The target is an aminoacyl-tRNA synthetase class I anticodon-binding domain-containing protein from a Dehalococcoidales bacterium.

Target sequence, possibly a single domain: MSTTVNALEKTLGCLKGSESFDHDSLEQSLRPLAEELGLKAGQLFGAIRVAVTGLTVSPPLFETMMVLGRKKCLERLEKAITKLSCMEK

Starting nanobody, numbered sequentially along the chain: EVQLVESGGGLVQPGGSLRLSCAASGRTLSVLMQGWYRQAPGKGRELVAGILFERNKTGYADSVKGRFTISRDNAKNTLYLQMNSLRPEDTAVYYCAFYDFNRDRFNFVFVTYWGQGTLVTVSS

Folding the sequences together gives this model.
């Protein structure tokens, strides 16, 4: 399993379980996740940014996620995981 | 140069309403997102409402959802925040922000424009 696919799957699970979807809540959930995965925060956030926005450079990630909403973010994460898993095979 | 000027703040009683405006002057190229932030005394600045240019998708912090409405008037290049059912906890300086994706001679550059802020005080 690639590091990116694993990271996005863990992110998906973390976000499904969160009560709030705002900047502080997202950072509070995802920064420790990066540490757990042995990634720098920028590595994890970069993968999420591409999955959610399709861009490597964008407006602030967590604010963008809040505006986009939980449902759309989860949908885009799921699509990215599926796509990356297929490309690995 | 883009300048953002907020207006509409003031003193209001709990349960009251205010409408904030953020007028932009100068030229933007591709504003991807706009938002209203607030900063209460002794606290950090937080996004309370945002609007994405794509499909005009709006989003709100849980603390204001159902009470605040963000909107914009593209002809006037103005962003609005309608604030209803105001509470003492909404007391803060409110700032607007435009996230512009601009082009420097050979590169794309994100530029964030901030207004000076407008004070909203909710007190009986």
């Amino acid at each position: 399993m690639s590091t990116t696919v694993n990271a996005l799957e863990k992110t998906l699970g973390c976000l499904k379980g969160s009560e709030s979807f705002d900047h502080d809540s997202l950072e509070q959930s995802l920064r420790p996740l990066a540490e757990e995965l042995g990634l720098k925060a920028g590595q994890l956030f970069g993968a999420i940014r591409v999955a959610v926005t399709g861009l490597t450079v964008s407006p602030p990630l967590f604010e963008t996620m809040m505006v986009l909403g939980r449902k759309k973010c989860l949908e885009r994460l799921e699509k990215a995981i599926t796509k990356l898993s297929c490309m690995e095979k | 140069e883009v300048q953002l000027v907020e207006s509409g703040g003031g003193l209001v009683q709990p349960g009251g309403s205010l409408r904030l405006s953020c007028a932009a002057s100068g030229r933007t190229l591709s504003v991807l997102m706009q938002g209203w932030y607030r900063q209460a005394p002794g606290k950090g600045r937080e996004l309370v409402a945002g609007i994405l240019f794509e499909r005009n998708k709006t989003g709100y912090a849980d603390s204001v959802k159902g009470r605040f409405t963000i909107s914009r008037d593209n002809a006037k290049n103005t962003l609005y925040l309608q604030m209803n059912s105001l509470r003492p906890e909404d007391t803060a300086v409110y700032y607007c922000a435009f996230y512009d994706f601009n082009r420097d001679r050979f590169n794309f550059v994100f530029v964030t424009y901030w207004g000076q802020g407008t004070l909203v005080t909710v007190s009986s």

Every structure and every effect on binding described here comes from computational prediction, and none has been measured.

## Candidate 1: positions 99 and 110

Two replacements come together in CDR3, p.Tyr99Arg + p.Phe110Leu. Both original rings rest on a target loop, Tyr99 against Pro59 and Pro60, and Phe110 along Val57, Ser58 and Pro59. The pair is predicted to impair binding, and the nanobody can no longer be placed reliably. Prolines pair well with aromatic faces, so a flexible, charged arginine may be a poor substitute, though the two effects cannot be separated.

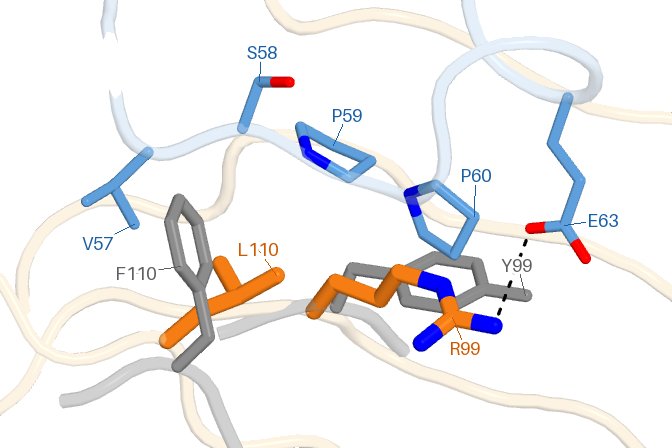
p.Tyr99Arg + p.Phe110Leu near target Val57, Ser58, Pro59, Pro60 and Glu63, with old side chains in gray, new ones in orange and target residues in blue. In every panel, a dashed line is a polar contact in that particular model; the text follows the consensus of the predictions, so the two can differ.

## Candidate 2: position 99

With p.Tyr99Val, only the ring that lies against target Pro59 and Pro60 is replaced. This is expected to hurt badly. No dependable binding arrangement emerges. Valine is hydrophobic but short, which suggests that the prolines need the reach and flat surface of tyrosine.

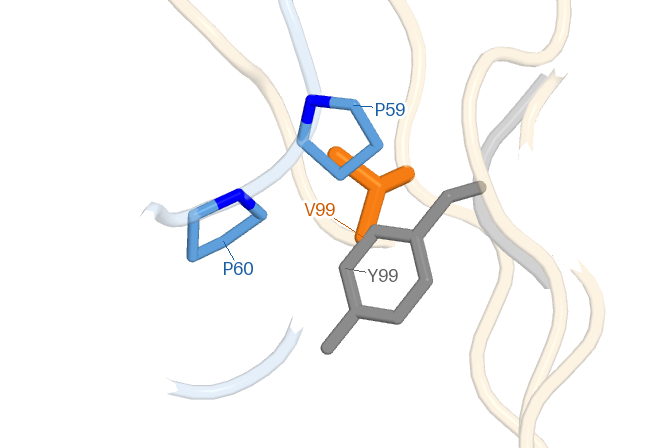
p.Tyr99Val beside target Pro59 and Pro60.

## Candidate 3: position 110

The other ring, which runs along target Val57, Ser58 and Pro59, is exchanged in p.Phe110Val. The replacement is predicted to improve binding, and this becomes the running best. Val110 touches the same residues, so an aromatic is evidently dispensable here. A compact side chain may let CDR3 settle more easily against the loop.

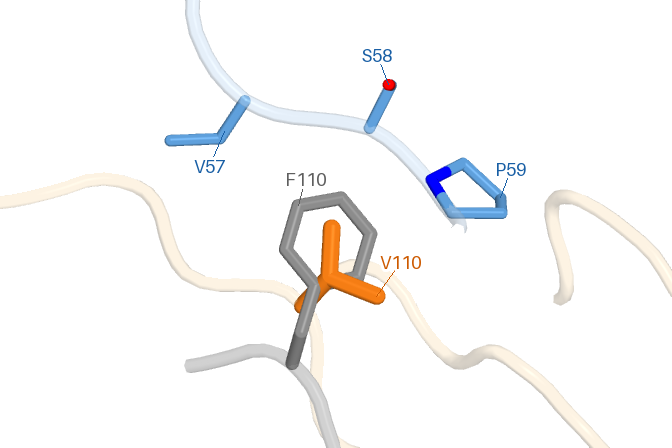
p.Phe110Val alongside target Val57, Ser58 and Pro59.

## Candidate 4: position 52

In CDR2, p.Leu52Ile alters a side chain that sits on Val67 and Leu68 of a target helix. It is expected to hurt relative to the running best. Ile52 keeps both partners, but the binder's Glu54 loses a salt bridge to target Arg76. The binder's Lys57 also gives up its hydrogen bond to the Val67 backbone and simply leans on that residue. Branching closer to the main chain may shift CDR2 enough to spoil these polar contacts.

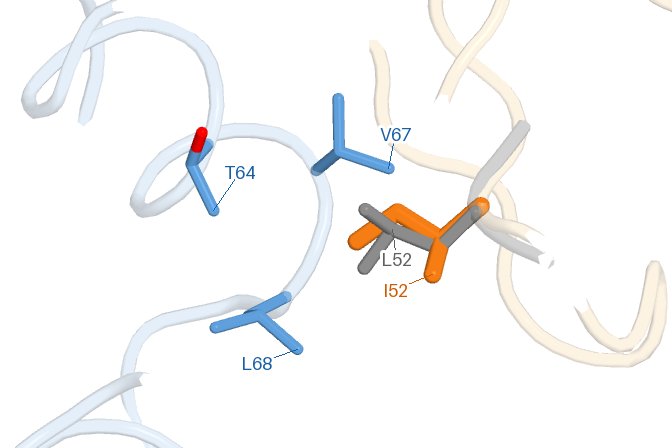
p.Leu52Ile near target Thr64, Val67 and Leu68.

## Candidate 5: positions 54 and 57

Next is p.Glu54Ser + p.Lys57Ser. The binder's Glu54 pairs with target Arg76, while its Lys57 hydrogen-bonds to the Val67 backbone and lies against Leu68. Binding is predicted to be impaired. Ser54 finds no lasting partner, and Ser57 only grazes Val67 and Leu68. The binder's Met33 also leaves target Glu63, and its Asp62 comes near the like-charged target Asp22. The serines are probably too short to supply either the charge pairing or the nonpolar cover.

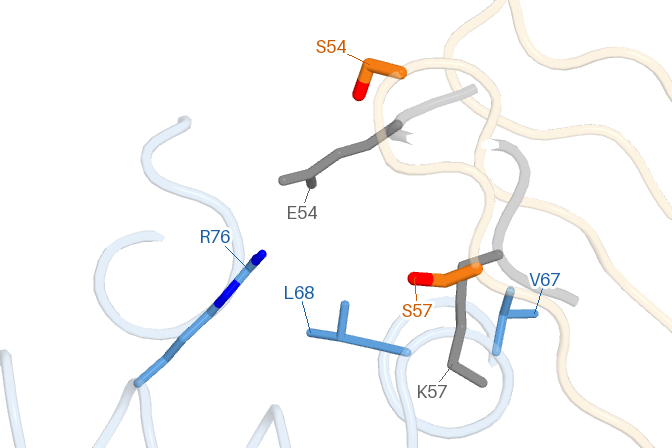
p.Glu54Ser + p.Lys57Ser with target Val67, Leu68 and Arg76.

## Candidate 6: positions 52 and 99

The combination p.Leu52Ile + p.Tyr99Arg changes both the leucine on target Val67 and Leu68 and the tyrosine on target Pro59 and Pro60. It is predicted to impair binding severely, and the position of the nanobody becomes uncertain. Since Ile52 alone costs less, the additional damage probably comes from putting arginine where the ring meets the prolines.

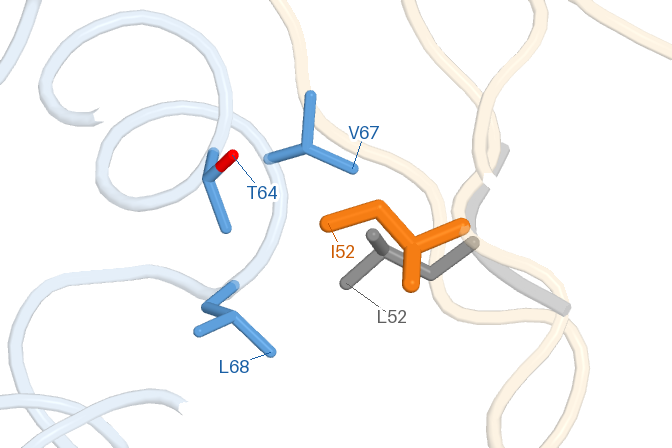
p.Leu52Ile, one replacement of the pair, by target Thr64, Val67 and Leu68.

## Candidate 7: position 52

Through p.Leu52Trp, the largest side chain takes the place of the leucine contacting target Val67 and Leu68. This is expected to hurt a great deal. There is no trustworthy complex to inspect, but a rigid indole plausibly needs more room than the helix face allows.

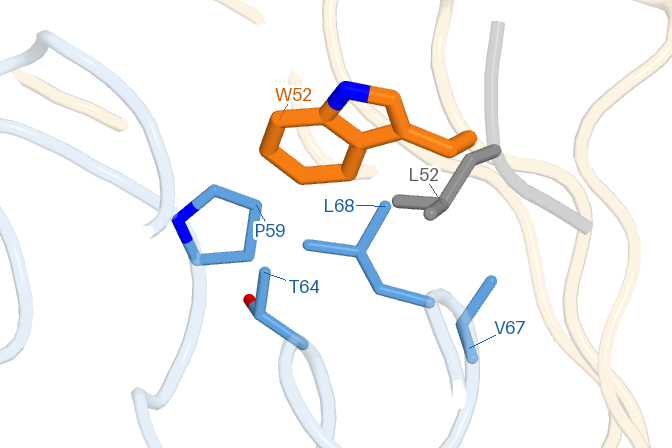
p.Leu52Trp among target Pro59, Thr64, Val67 and Leu68.

## Candidate 8: positions 33 and 50

This candidate carries p.Met33Tyr + p.Gly50Lys. Met33 of CDR1 bridges target Pro59, Glu63 and Val67, and Gly50 of CDR2 just brushes Val67. Together the replacements are predicted to impair binding sharply, leaving no well-defined docking. Both add bulk near Val67, and one adds a charge, so either could keep the surfaces from closing.

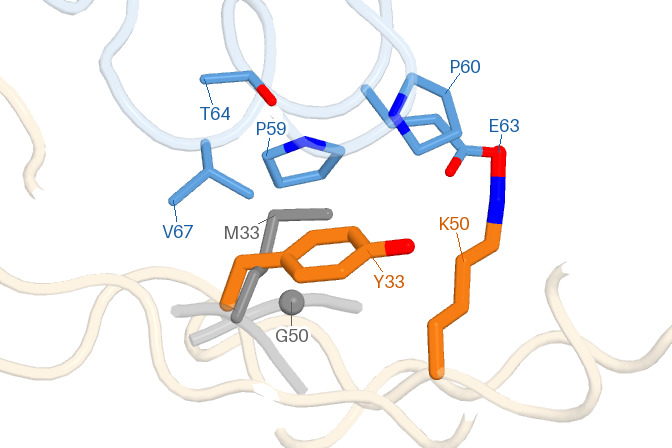
p.Met33Tyr + p.Gly50Lys with target Pro59, Pro60, Glu63, Thr64 and Val67.

## Candidate 9: position 32

The replacement p.Leu32Gly removes the CDR1 side chain resting on target Pro59. It is expected to hurt heavily, and the prediction does not settle on a binding mode. Lost nonpolar cover on the proline is a likely cause, and glycine may also loosen CDR1.

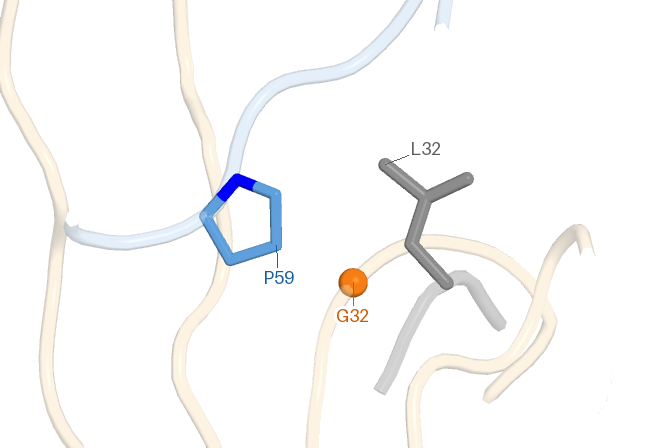
p.Leu32Gly next to target Pro59.

## Candidate 10: positions 50 and 52

Both residues grow in p.Gly50Ser + p.Leu52Tyr. The glycine lies at the edge of target Val67, and the leucine covers Val67 and Leu68. The pair is predicted to impair binding greatly. Again the complex is poorly determined. The result echoes tryptophan at 52 and fits a shortage of space, although the serine may contribute.

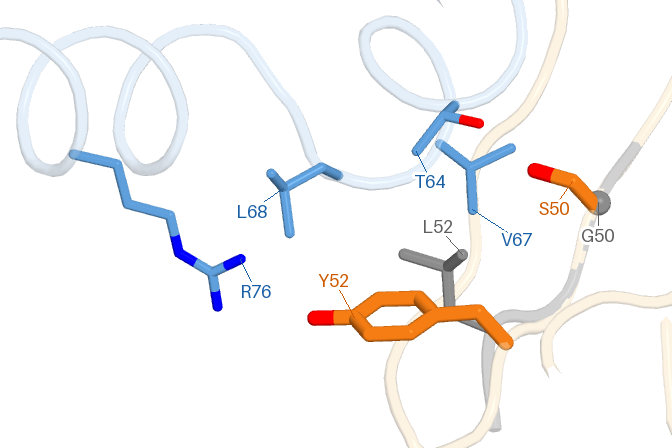
p.Gly50Ser + p.Leu52Tyr, overlaid on the earlier design's pose, near target Thr64, Val67, Leu68 and Arg76.

## Candidate 11: positions 52 and 57

In p.Leu52Ile + p.Lys57Ile, the leucine on target Val67 and Leu68 changes along with the lysine that touches Leu68 and hydrogen-bonds to the Val67 backbone. This combination is expected to help, and both isoleucines enter the running best. Ile52 retains the leucine's partners, while Ile57 lies against target Leu68 and Lys72.

Ile52 alone is unfavorable, so Ile57 makes the difference in this background. It probably offers better hydrophobic contact while removing a positive charge near Lys72, at the price of a hydrogen bond that Ile52 already disrupts. Ile57 is not tested with the original leucine.

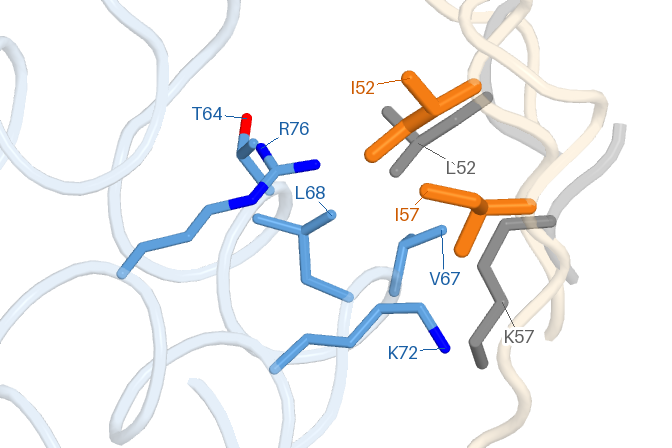
p.Leu52Ile + p.Lys57Ile with target Thr64, Val67, Leu68, Lys72 and Arg76.

## Candidate 12: position 33

Met33, which now reaches target Pro59, Glu63, Thr64 and Val67, loses its side chain in p.Met33Gly. The replacement is expected to hurt severely. No credible placement remains. Methionine spans the target's loop and helix, so removing it probably leaves a hole in the middle of the interface.

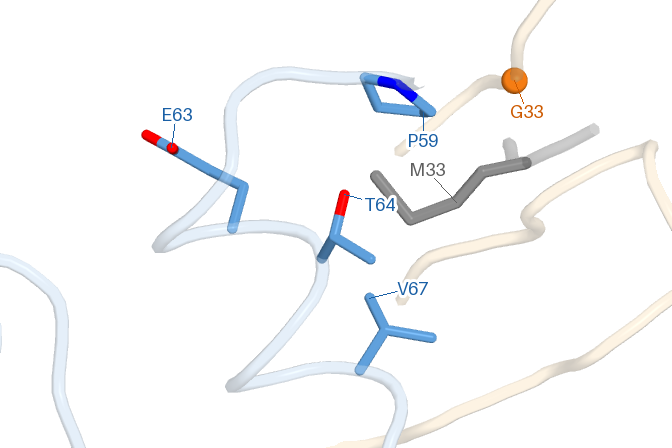
p.Met33Gly opposite target Pro59, Glu63, Thr64 and Val67.

## Candidate 13: positions 32 and 58

The pair p.Leu32Phe + p.Thr58Ser alters the leucine on target Pro59 and a CDR2 threonine in marginal contact with target Val67. It is predicted to impair binding considerably. Yet Phe32 still meets Pro59, the new serine still skims Val67, and the binder's Phe101 gains contact with target Leu55. The contacts do not explain the loss.

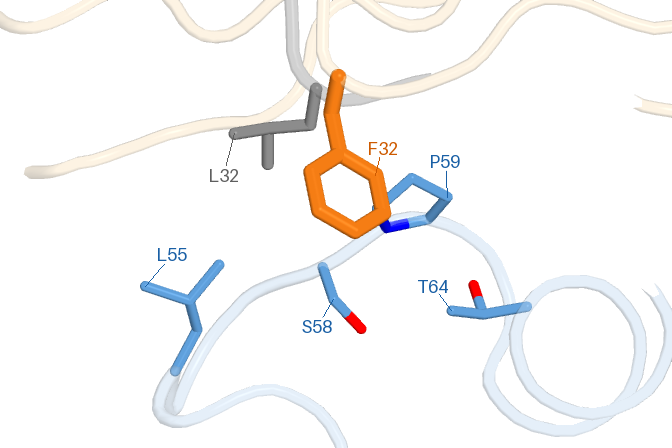
p.Leu32Phe, one replacement of the pair, near target Leu55, Ser58, Pro59 and Thr64.

## Candidate 14: position 55

A charge is reversed in p.Arg55Glu, at a CDR2 arginine with no persistent target partner. This is predicted to improve binding, and the glutamate is carried into the running best. Glu55 forms a salt bridge with target Arg76, and over in CDR3, Phe101 now touches target Val57. The likely gain is attraction in place of possible repulsion at a positively charged patch, a reminder that a residue without contacts can still be worth changing.

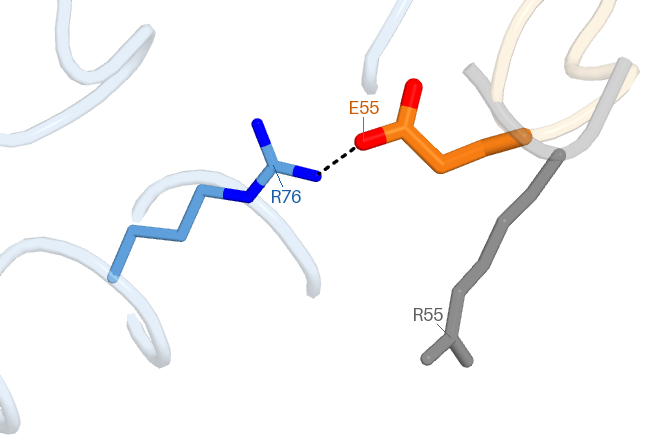
p.Arg55Glu facing target Arg76.

## Candidate 15: positions 32 and 99

With p.Leu32Pro + p.Tyr99Ile, the replacements fall on two residues that touch target Pro59, the tyrosine also meeting Pro60. They are expected to hurt substantially. Ile99 still reaches both prolines, but Pro32 hardly meets Pro59. CDR3 contacts shift as well: Val110 leaves target Val57 and Ser58, Phe101 picks up Ser58 and Pro59, and Phe108 picks up Val57. These new contacts apparently cannot make up for poorer coverage by the two smaller side chains.

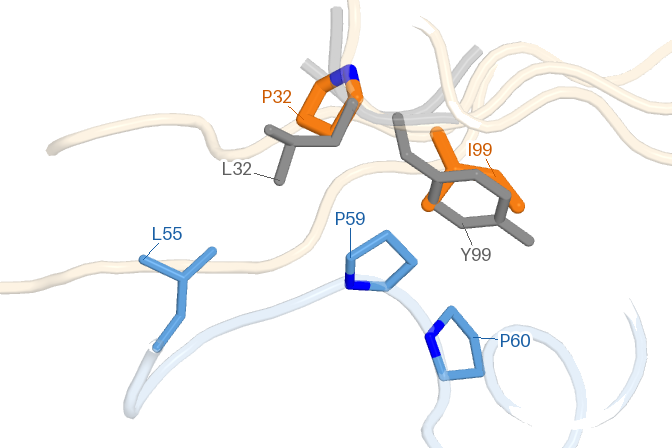
p.Leu32Pro + p.Tyr99Ile around target Leu55, Pro59 and Pro60.

## Candidate 16: position 59

The binder's Gly59, in light contact with target Met66 and Val67, acquires a side chain in p.Gly59Asn. Binding is predicted to be strongly impaired. That is despite Asn59 hydrogen-bonding to the Met66 backbone and pressing against Val67, so the contacts alone give no explanation. Perhaps glycine permits a close approach that is worth more than the added bond.

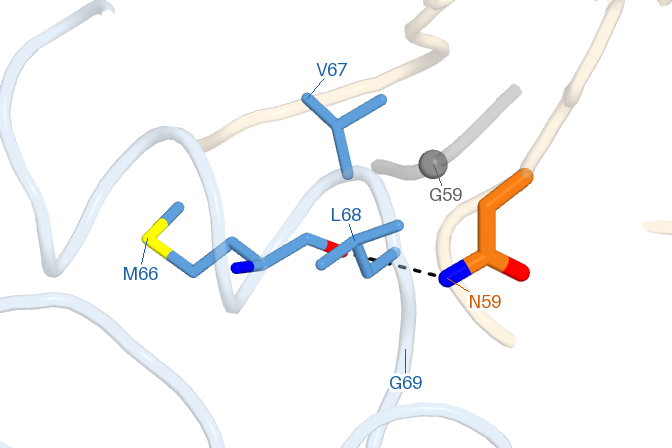
p.Gly59Asn by target Met66, Val67, Leu68 and Gly69.

## Candidate 17: positions 32 and 50

In p.Leu32Trp + p.Gly50Glu, an indole replaces the leucine on target Pro59, and an acid replaces the glycine bordering target Val67. This is expected to hurt markedly, and the nanobody finds no convincing position. Crowding at either site could be responsible, as could burying a charge against valine.

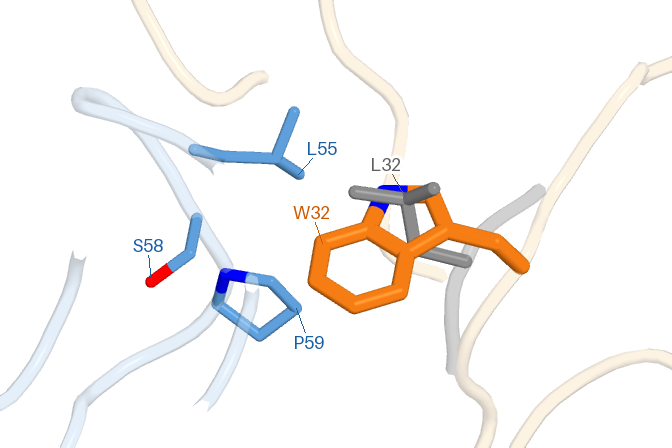
p.Leu32Trp from this pair, overlaid on the earlier design's pose, near target Leu55, Ser58 and Pro59.

## Candidate 18: position 55

The replacement p.Glu55Asp shortens the acid paired with target Arg76. Predicted binding is essentially unchanged, and the running best keeps glutamate. Asp55 makes the same salt bridge, suggesting that charge matters more than exact length here.

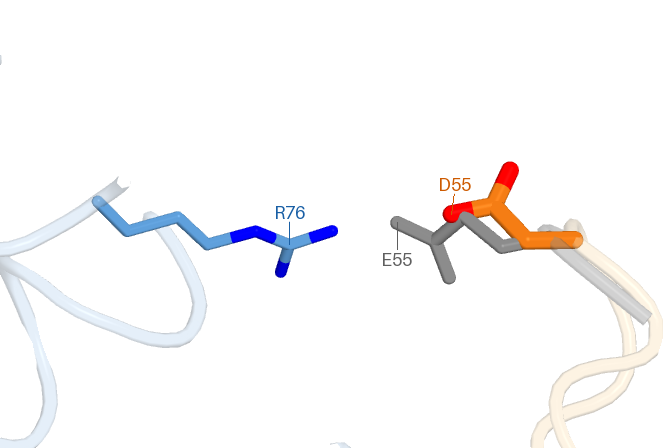
p.Glu55Asp beside target Arg76.

## Candidate 19: positions 106 and 108

Two CDR3 rings are replaced in p.Phe106Gly + p.Phe108Pro. Phe106 has no regular contact with the target, and Phe108 only grazes target Val57. The pair is expected to help and becomes the running best. Pro108 now sits against Val57, while Gly106 remains without a partner. Glycine and proline may favor a turn that suits the target loop, but neither can be credited separately.

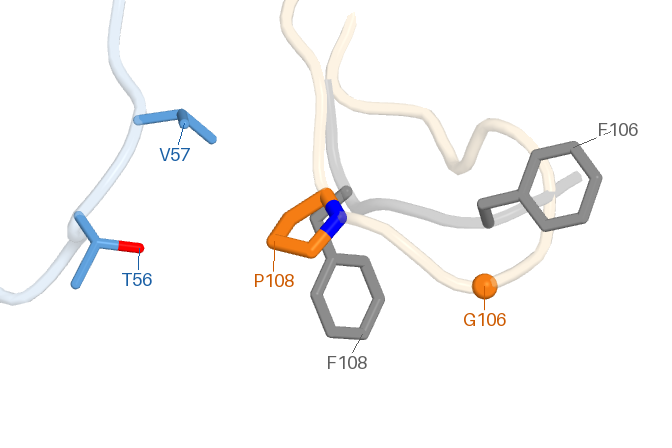
p.Phe106Gly + p.Phe108Pro near target Thr56 and Val57.

## What the target wants

The best design overall is candidate 19, carrying p.Leu52Ile + p.Arg55Glu + p.Lys57Ile + p.Phe106Gly + p.Phe108Pro + p.Phe110Val. It is predicted to bind far better than the starting nanobody, with a confidently modelled interface.

Final sequence: EVQLVESGGGLVQPGGSLRLSCAASGRTLSVLMQGWYRQAPGKGRELVAGIIFEENITGYADSVKGRFTISRDNAKNTLYLQMNSLRPEDTAVYYCAFYDFNRDRGNPVVVTYWGQGTLVTVSS

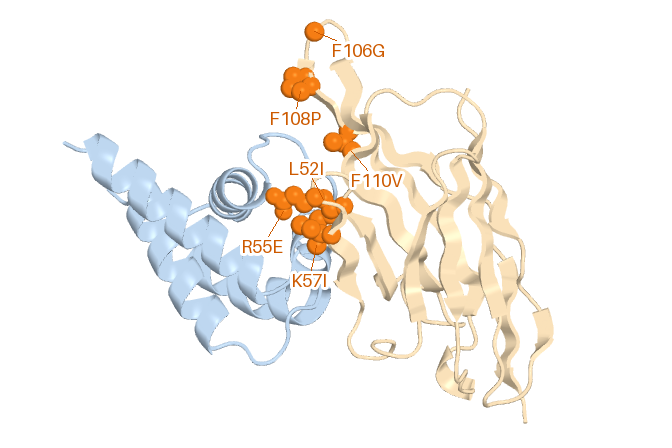
The whole final complex, with the target in pale blue, the binder in pale orange and side chains that differ from the start as orange spheres.

On the target loop from Leu55 to Pro60, the predictions favor closely fitted nonpolar cover. The binder's Tyr99 supplies an aromatic face for the prolines, Leu32 meets Leu55 and Pro59, and Met33 links Pro59 to the helix. Around target Val57 they favor compact Val110 and the Gly106 and Pro108 pair, with Phe101 also in contact.

Along the target helix, they favor medium-sized aliphatic residues, with the binder's Ile52 and Ile57 together covering Val67 and Leu68. Framework Tyr37 and Leu47, never varied, meet target Glu63, and Leu47 also meets Met66. The basic patch calls for an acid at binder position 55, where the final glutamate pairs with both target Lys72 and Arg76.

The predictions disfavor stripping the side chains from binder positions 32 and 33, giving up the ring at 99, placing an aromatic at 52 or putting asparagine at 59. Larger residues at 32, 33 and 50 also look risky, although they appear only in paired replacements. Throughout, the modelled interface seems to reward fit and complementary charge more than added bulk or extra contacts.